Biochemist: The target is a YdhG-like domain-containing protein from Gammaproteobacteria, and the binder is a nanobody.

Target sequence: MKSEIEAKFATYPAEAQRQLEAVRRLIFLVAEENHLGNVEETLKWGEASYLVKGGTTIRMDWKAKDPNAIKVCFHCQTRLIETFREIYQDEFEYEGKRAIVIPLDATLKEDPLGHCLQMALTYHSLKHRPLLGA

Starting nanobody: QVQLQESGGGLVQPGGSLRLSCAASGFTIEYATLYWVRQAPEKGLEWVSTITAKGGFRYYKDSVKGRFTVSRDNAKNTLYLQMNSLKPEDAAQYYCAAIDFAGGEMSSYRGQGTQVTVSS

Structure prediction before any mutation:
Amino acid sequence: MKSEIEAKFATYPAEAQRQLEAVRRLIFLVAEENHLGNVEETLKWGEASYLVKGGTTIRMDWKAKDPNAIKVCFHCQTRLIETFREIYQDEFEYEGKRAIVIPLDATLKEDPLGHCLQMALTYHSLKHRPLLGA
Amino acid sequence: QVQLQESGGGLVQPGGSLRLSCAASGFTIEYATLYWVRQAPEKGLEWVSTITAKGGFRYYKDSVKGRFTVSRDNAKNTLYLQMNSLKPEDAAQYYCAAIDFAGGEMSSYRGQGTQVTVSS
């Protein structure tokens, strides 16, 4: 993990740090499984951000004003959240067109979430396909 | 020229099984994410299953989970879908598709399809 992002996660409650680290690990695993190349991990507006060439940015964070969940965020102009709702329906909690909401006490649904992360990482290459090339 | 050719469709009774194959030519599937979609009459394309390029993750539409198995054989350059316990609602034209990452650019391909009919 980058030292700046690692330091930021360490300021959060342990449960939030653990969930964020689990999602981070899944992002890198999915990218490796599909040969997507280097995952750029940076801070954007104070949030951990992940991008691969041909994809759209995945952002994630925990906020003290919403202390019982983390959010995995996508640009609201993408079709990502609406596609996830179509495929996975109520398997996830969503926030508008921008986020998957993951409670801190939830067991991470790694297969459905990994699929959603894959679609984000390949978004711009596939955005014109039905279901984003699921 | 890149081509994906589906085969193995046909008529089967409810509860029966079919194995679909998708042979790729013009590229190697080694670096491709592969998936199946289907289309029933007067319906849009419906995602069915996806397998990652390395084969470590397999994703399924909830309605086929436990009944369908996606697999790949890179040596034969072929994607498979084993369909068990078939139901009338599974009847559709089935298409295989690929997202190829070789060469540093993503290329997307889809085959012409194979028909699966489920009726007594």
């Amino acid at each position: 993990m980058k030292s700046e992002i690692e330091a930021k996660f360490a300021t959060y409650p342990a449960e939030a740090q653990r969930q964020l680290e689990a999602v981070r690990r899944l992002i890198f695993l999915v990218a490796e499984e599909n040969h997507l190349g280097n995952v750029e991990e940076t801070l954007k507006w104070g949030e951990a951000s992940y991008l691969v060439k041909g994809g759209t940015t995945i952002r994630m964070d925990w906020k003290a004003k919403d202390p019982n969940a983390i959010k995995v965020c996508f640009h609201c102009q993408t079709r990502l959240i609406e596609t996830f709702r179509e495929i996975y329906q109520d398997e996830f909690e969503y926030e508008g067109k921008r986020a998957i909401v993951i409670p801190l006490d939830a067991t991470l649904k790694e297969d459905p979430l990994g699929h959603c992360l894959q679609m984000a990482l390949t978004y711009h290459s596939l955005k014109h396909r039905p279901l984003l090339g699921a | 020229q890149v081509q994906l050719q589906e085969s193995g469709g046909g008529l089967v009774q409810p509860g029966g099984s079919l194995r679909l194959s998708c042979a790729a030519s013009g590229f190697t599937i080694e670096y491709a994410t592969l998936y199946w979609v289907r289309q029933a009459p007067e319906k849009g394309l419906e995602w069915v299953s996806t397998i990652t390029a390395k084969g470590g993750f397999r994703y399924y539409k909830d309605s086929v989970k436990g009944r369908f198995t996606v697999s790949r054989d890179n040596a034969k350059n072929t994607l498979y879908l084993q369909m068990n316990s078939l139901k009338p609602e599974d009847a559709a034209q089935y298409y295989c598709a690929a997202i190829d990452f070789a060469g540093g650019e993503m290329s997307s391909y889809r085959g012409q399809g194979t028909q699966v009919t489920v009726s007594s």

Where do they meet?

Structural biologist: The site combines a helix end and loop around target residues 29 to 36 with helices and the tail near the target's C-terminus. Numbering is sequential along each chain, with no antibody scheme. All structures and outcomes here come from comparing computed models, and none is measured.

Biochemist: What happens with arginine in place of Thr50 and asparagine in place of Lys54, both in the nanobody's CDR2?

Structural biologist: The pair ranks far worse, so the start remains the current lead. Thr50 hydrogen-bonds to the backbone of target Ala134, and Lys54 forms a salt bridge with target Glu32. The variant cannot be placed reliably. Crowding or the lost charge pair could be responsible, but the swaps cannot be separated.

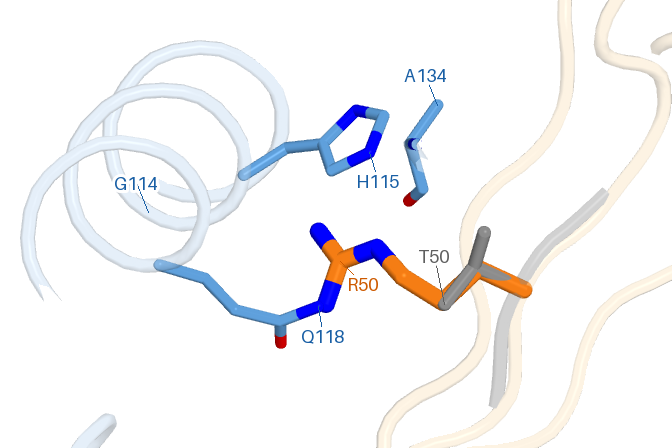
Arginine (orange) in place of Thr50 (gray), overlaid on the earlier pose, with target Gly114, His115, Gln118 and Ala134 (blue). Here and below, any dashes link polar atoms that lie close in one sampled model; the description keeps to bonds found in a majority of the models.

Biochemist: And valine in place of Ile99, in CDR3?

Structural biologist: Predicted affinity is essentially unchanged, and isoleucine stays. Both branched side chains rest against target Leu126, so the extra carbon seems dispensable.

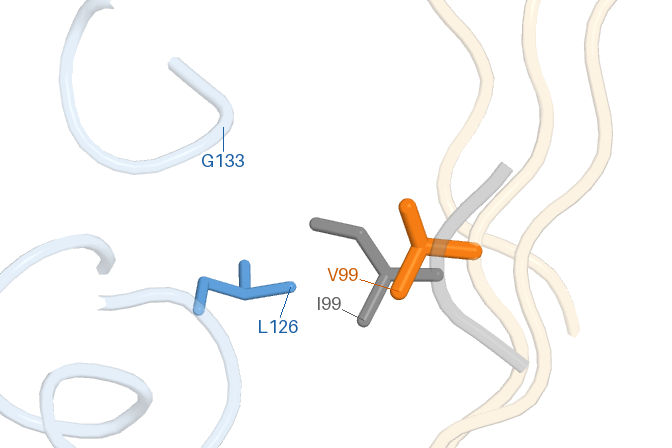
Valine in place of Ile99, with target Leu126 and Gly133.

Biochemist: What about serine in place of Glu30 in CDR1, with methionine in place of Phe57 in CDR2?

Structural biologist: Predicted affinity is higher, and both swaps enter the current lead. Position 30 only grazes target His35 either way. Met57 keeps the ring's contacts with target Leu29 and Glu33 and adds Val30. A flexible, nonpolar chain may fit this helix better, though the round isolates neither swap.

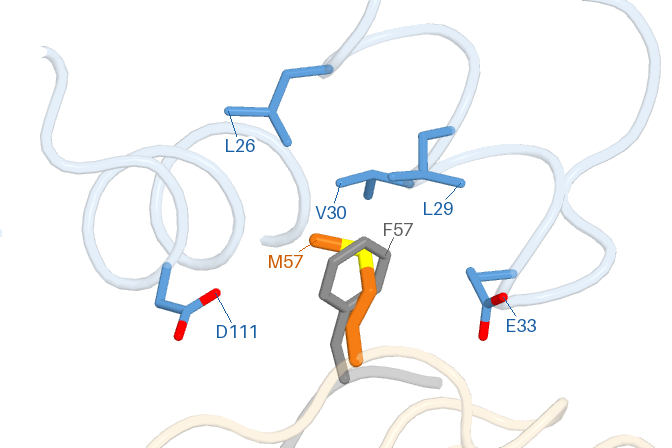
Methionine in place of Phe57, with target Leu26, Leu29, Val30, Glu33 and Asp111.

Biochemist: How does arginine in place of Met106, in CDR3, fare?

Structural biologist: It is predicted to stabilize the complex and is carried forward. Met106 lies against target Ser125 and Leu126, whereas arginine finds no lasting partner. Elsewhere, binder Trp47 loses contact with target Tyr88, and binder Tyr59 gains a hydrogen bond to target Gln118. The benefit may therefore be indirect.

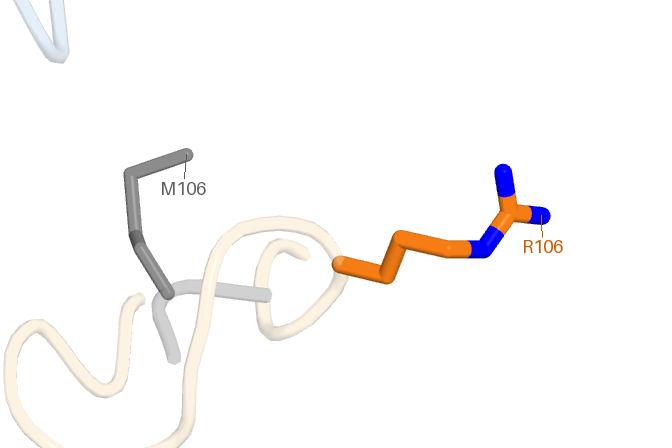
Arginine in place of Met106, with the old binder overlaid on the new pose.

Biochemist: Next, leucine in place of Ala53 in CDR2, with tryptophan in place of Ser108 in CDR3?

Structural biologist: That ranks far worse than the current lead, and neither is kept. Ala53 hydrogen-bonds through its backbone to target Glu33 and Asn34, and Ser108 bonds to target Arg129. The variant sits differently, with Leu53 disengaged and Trp108 just brushing target Glu86. Either larger side chain might be too bulky for the original arrangement.

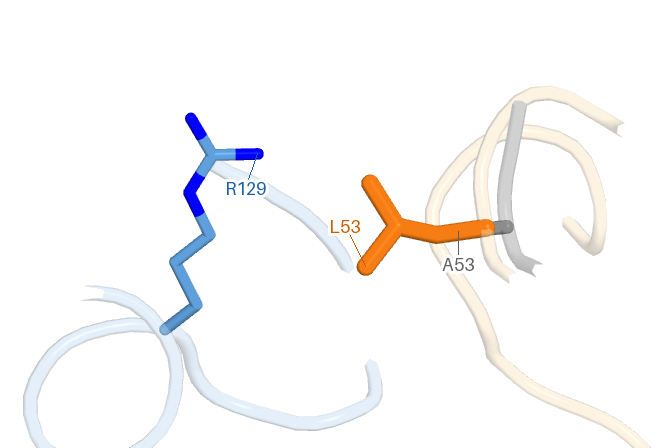
Leucine in place of Ala53, with target Arg129 and the old binder overlaid on the new pose.

Biochemist: What does tyrosine in place of Ile99 do?

Structural biologist: The ranking is about level, so the current lead stands. Tyrosine meets target Leu126 just as isoleucine does, suggesting there is room for a ring but no advantage in one.

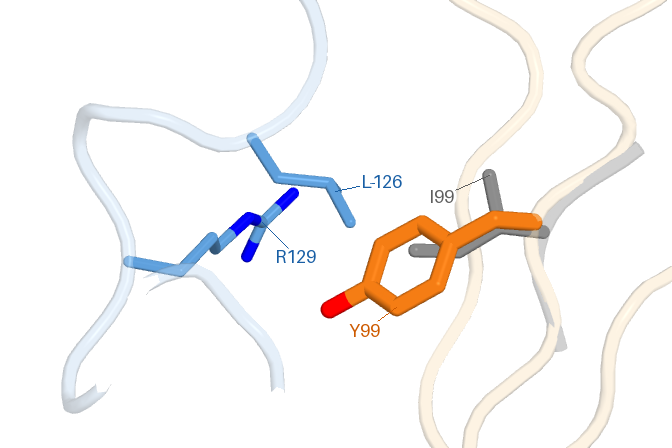
Tyrosine in place of Ile99, with target Leu126 and Arg129.

Biochemist: And serine in place of Thr52, in CDR2?

Structural biologist: Predicted affinity is lower, and threonine stays. Serine preserves the hydrogen bond and packing with target Glu33 but loses contact with target Asn34. Binder Tyr59 also loses its bond to target Gln118. Threonine's methyl group probably helps seat the loop.

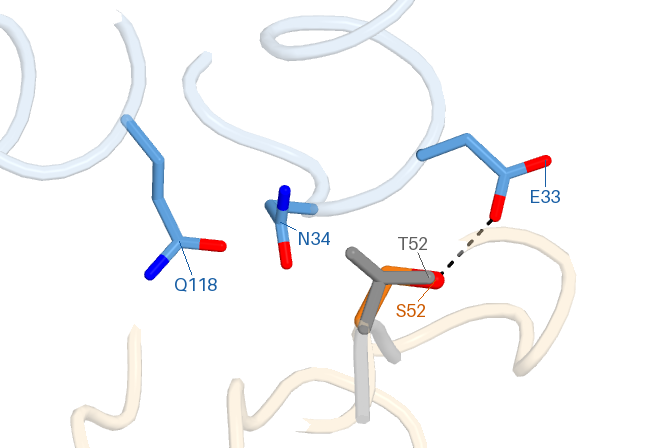
Serine in place of Thr52, with target Glu33, Asn34 and Gln118.

Biochemist: How about aspartate in place of Tyr31 in CDR1, plus arginine in place of Gly56 in CDR2?

Structural biologist: Together they are predicted to destabilize the complex, and both are dropped. Tyr31 leans on target His35, which aspartate hardly reaches. Arg56 keeps glycine's backbone hydrogen bond to target Glu33 and adds packing and a salt bridge there. Losing the ring may outweigh that gain, or replacing glycine may carry its own cost.

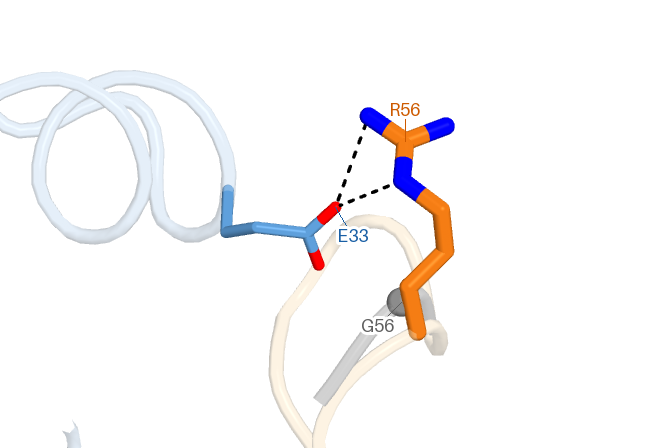
Arginine in place of Gly56, with target Glu33.

Biochemist: What comes of methionine in place of Ile99?

Structural biologist: It ranks worse and is set aside. Methionine still touches target Leu126 and also reaches target Thr122, so the contacts don't explain the decline.

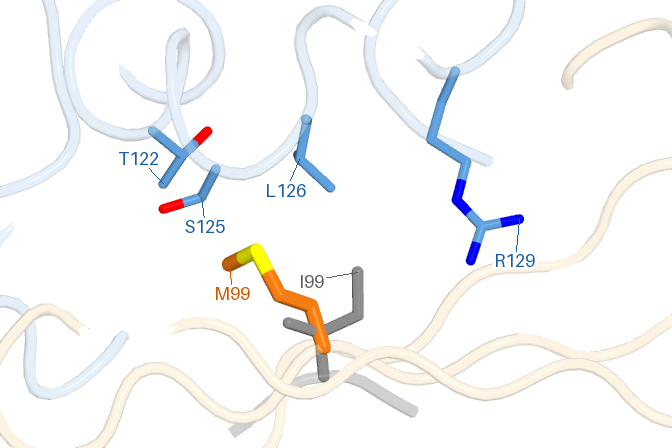
Methionine in place of Ile99, with target Thr122, Ser125, Leu126 and Arg129.

Biochemist: And threonine in place of Ala53?

Structural biologist: Predicted affinity is much lower, so alanine remains. The backbone bonds to target Glu33 and Asn34 survive, and threonine adds contact with target His35. However, binder Tyr35 loses its packing against target Ala134, and binder Tyr59 its bond to target Gln118. Extra bulk here may nudge other parts of the interface out of line.

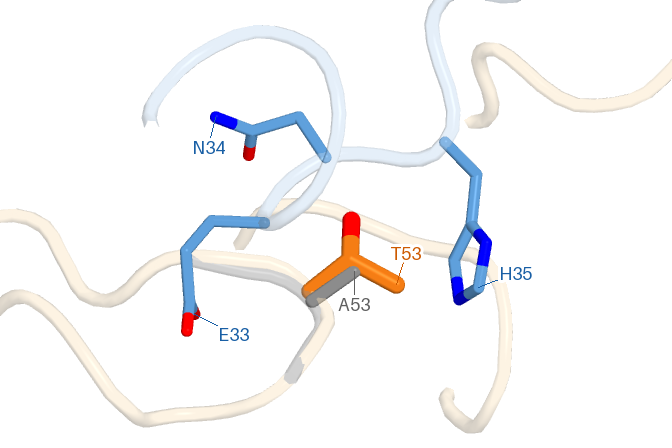
Threonine in place of Ala53, with target Glu33, Asn34 and His35.

Biochemist: What about asparagine in place of Tyr31, with aspartate in place of Tyr59 in CDR2?

Structural biologist: This round ranks far worse, and both tyrosines stay. In the current lead, Tyr31 contacts target His35, while Tyr59 lies across target Asp111, Gly114 and His115 and bonds to Gln118. No dependable pose emerges for the variant. It loses both rings and could bring a negative charge near target Asp111, but neither swap can be singled out.

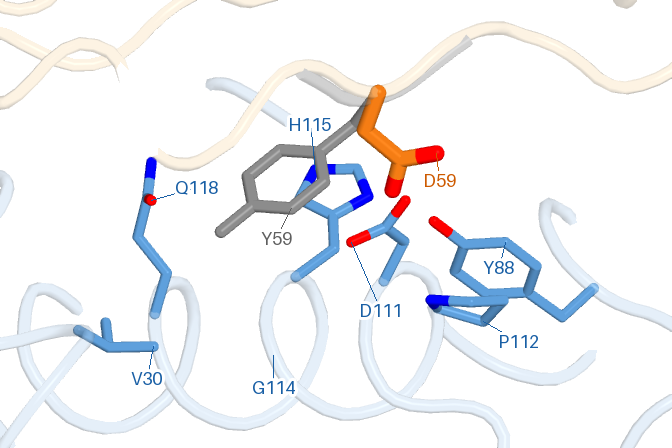
Aspartate in place of Tyr59, overlaid on the earlier pose, with target residues including Asp111, Gly114, His115 and Gln118.

Biochemist: How does phenylalanine in place of Ile29, in CDR1, fare?

Structural biologist: It ranks better and joins the current lead. Neither residue has a persistent target contact, but backbone hydrogen bonds appear from binder Ser30 to target His35 and from binder Gly55 to target Glu33. The ring may act within the nanobody, adjusting how its loops are presented.

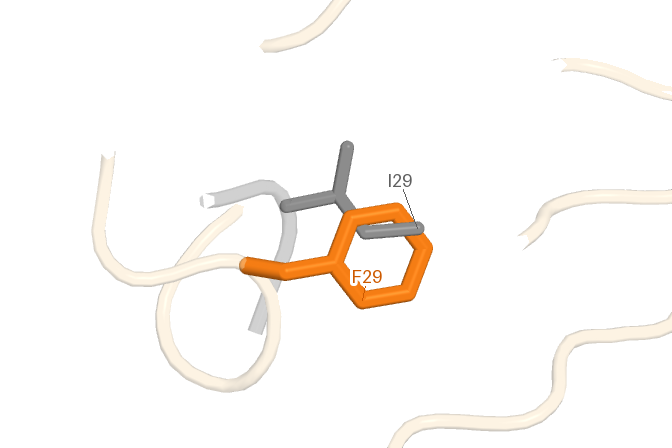
Phenylalanine in place of Ile29, with no target residue near enough to show.

Biochemist: And tyrosine in place of Gly56?

Structural biologist: The swap is predicted to destabilize the complex, so glycine is retained. The backbone bond to target Glu33 disappears, the nanobody shifts, and tyrosine has no consistent partner. This stretch may need glycine's small size or backbone freedom, which would also fit the arginine round here.

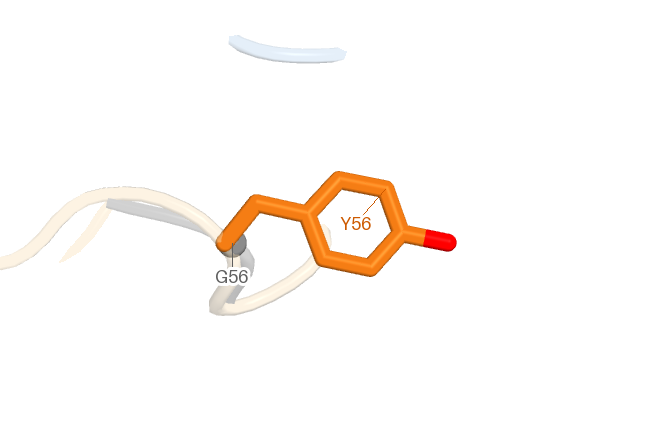
Tyrosine in place of Gly56, with the old binder overlaid on the new pose.

Biochemist: What does isoleucine in place of Thr52 do?

Structural biologist: It ranks worse, leaving the current lead unchanged. The nanobody is repositioned, and residue 52 trades target Glu33 and Asn34 for target His115. Isoleucine is branched like threonine but has no hydroxyl to offer the glutamate, which may account for the move.

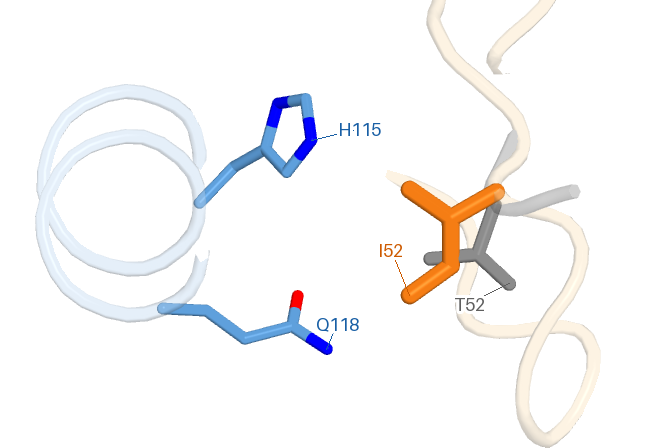
Isoleucine in place of Thr52, with target His115 and Gln118 and the old binder overlaid on the new pose.

Biochemist: And alanine in place of Thr52?

Structural biologist: Predicted affinity is far lower, and the swap is dropped. Alanine still touches target Glu33 but loses the hydrogen bond and the contact with target Asn34. Binder Gly55 and Tyr59 lose their hydrogen bonds too, and binder Phe101 leaves target Ser125. New contacts from binder Tyr35 and Trp47 to the target's tail apparently don't compensate. Taken with serine and isoleucine, this suggests that threonine's hydroxyl and methyl both matter.

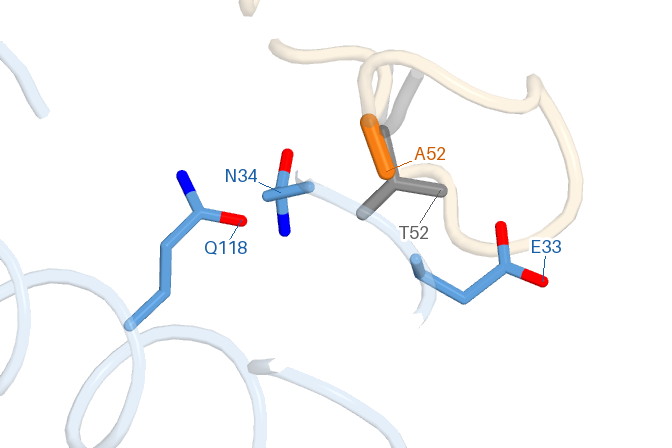
Alanine in place of Thr52, with target Glu33, Asn34 and Gln118.

Biochemist: Which design ranks best overall?

Structural biologist: The one with phenylalanine in place of Ile29, serine in place of Glu30, methionine in place of Phe57 and arginine in place of Met106. It ranks far better than the start, and its interface is predicted with confidence.

Its sequence: QVQLQESGGGLVQPGGSLRLSCAASGFTFSYATLYWVRQAPEKGLEWVSTITAKGGMRYYKDSVKGRFTVSRDNAKNTLYLQMNSLKPEDAAQYYCAAIDFAGGERSSYRGQGTQVTVSS

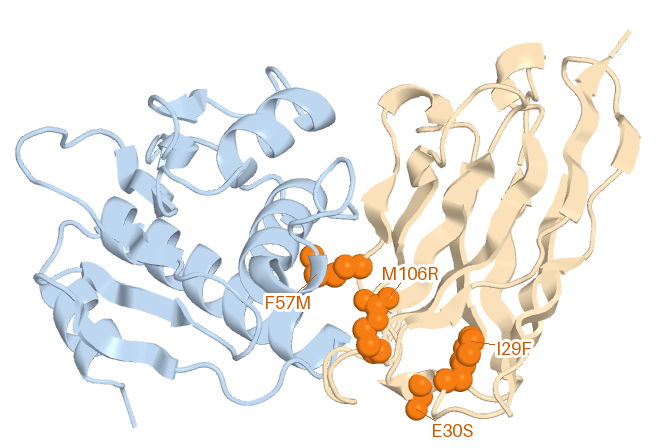
The whole final complex, with the target pale blue, the binder pale orange and side chains that differ from the start as orange spheres.

Biochemist: So what does this target want from a binder?

Structural biologist: The predictions favor a compact CDR2 whose backbone hydrogen-bonds to target Glu33 and Asn34, with threonine at binder position 52, alanine at 53 and glycine at 56. They also favor designs in which binder Tyr59 bonds to target Gln118, and phenylalanine at binder position 29, seemingly as internal support.

The best design also sets binder Tyr31 against target His35, Thr50 against Ala134, Lys54 against Glu32, Met57 against Leu29 and Val30, and Ser108 against Arg129. Those positions change only in paired swaps, so their individual worth is less certain. In CDR3, position 99 accepts isoleucine, valine or tyrosine better than methionine, and arginine outranks methionine at 106.

The predictions argue against adding bulk at 53 or 56, removing the hydroxyl or methyl at 52, or trading both Tyr31 and Tyr59 for small polar residues. A new local contact is no guarantee of higher predicted affinity, especially when others are lost across the interface.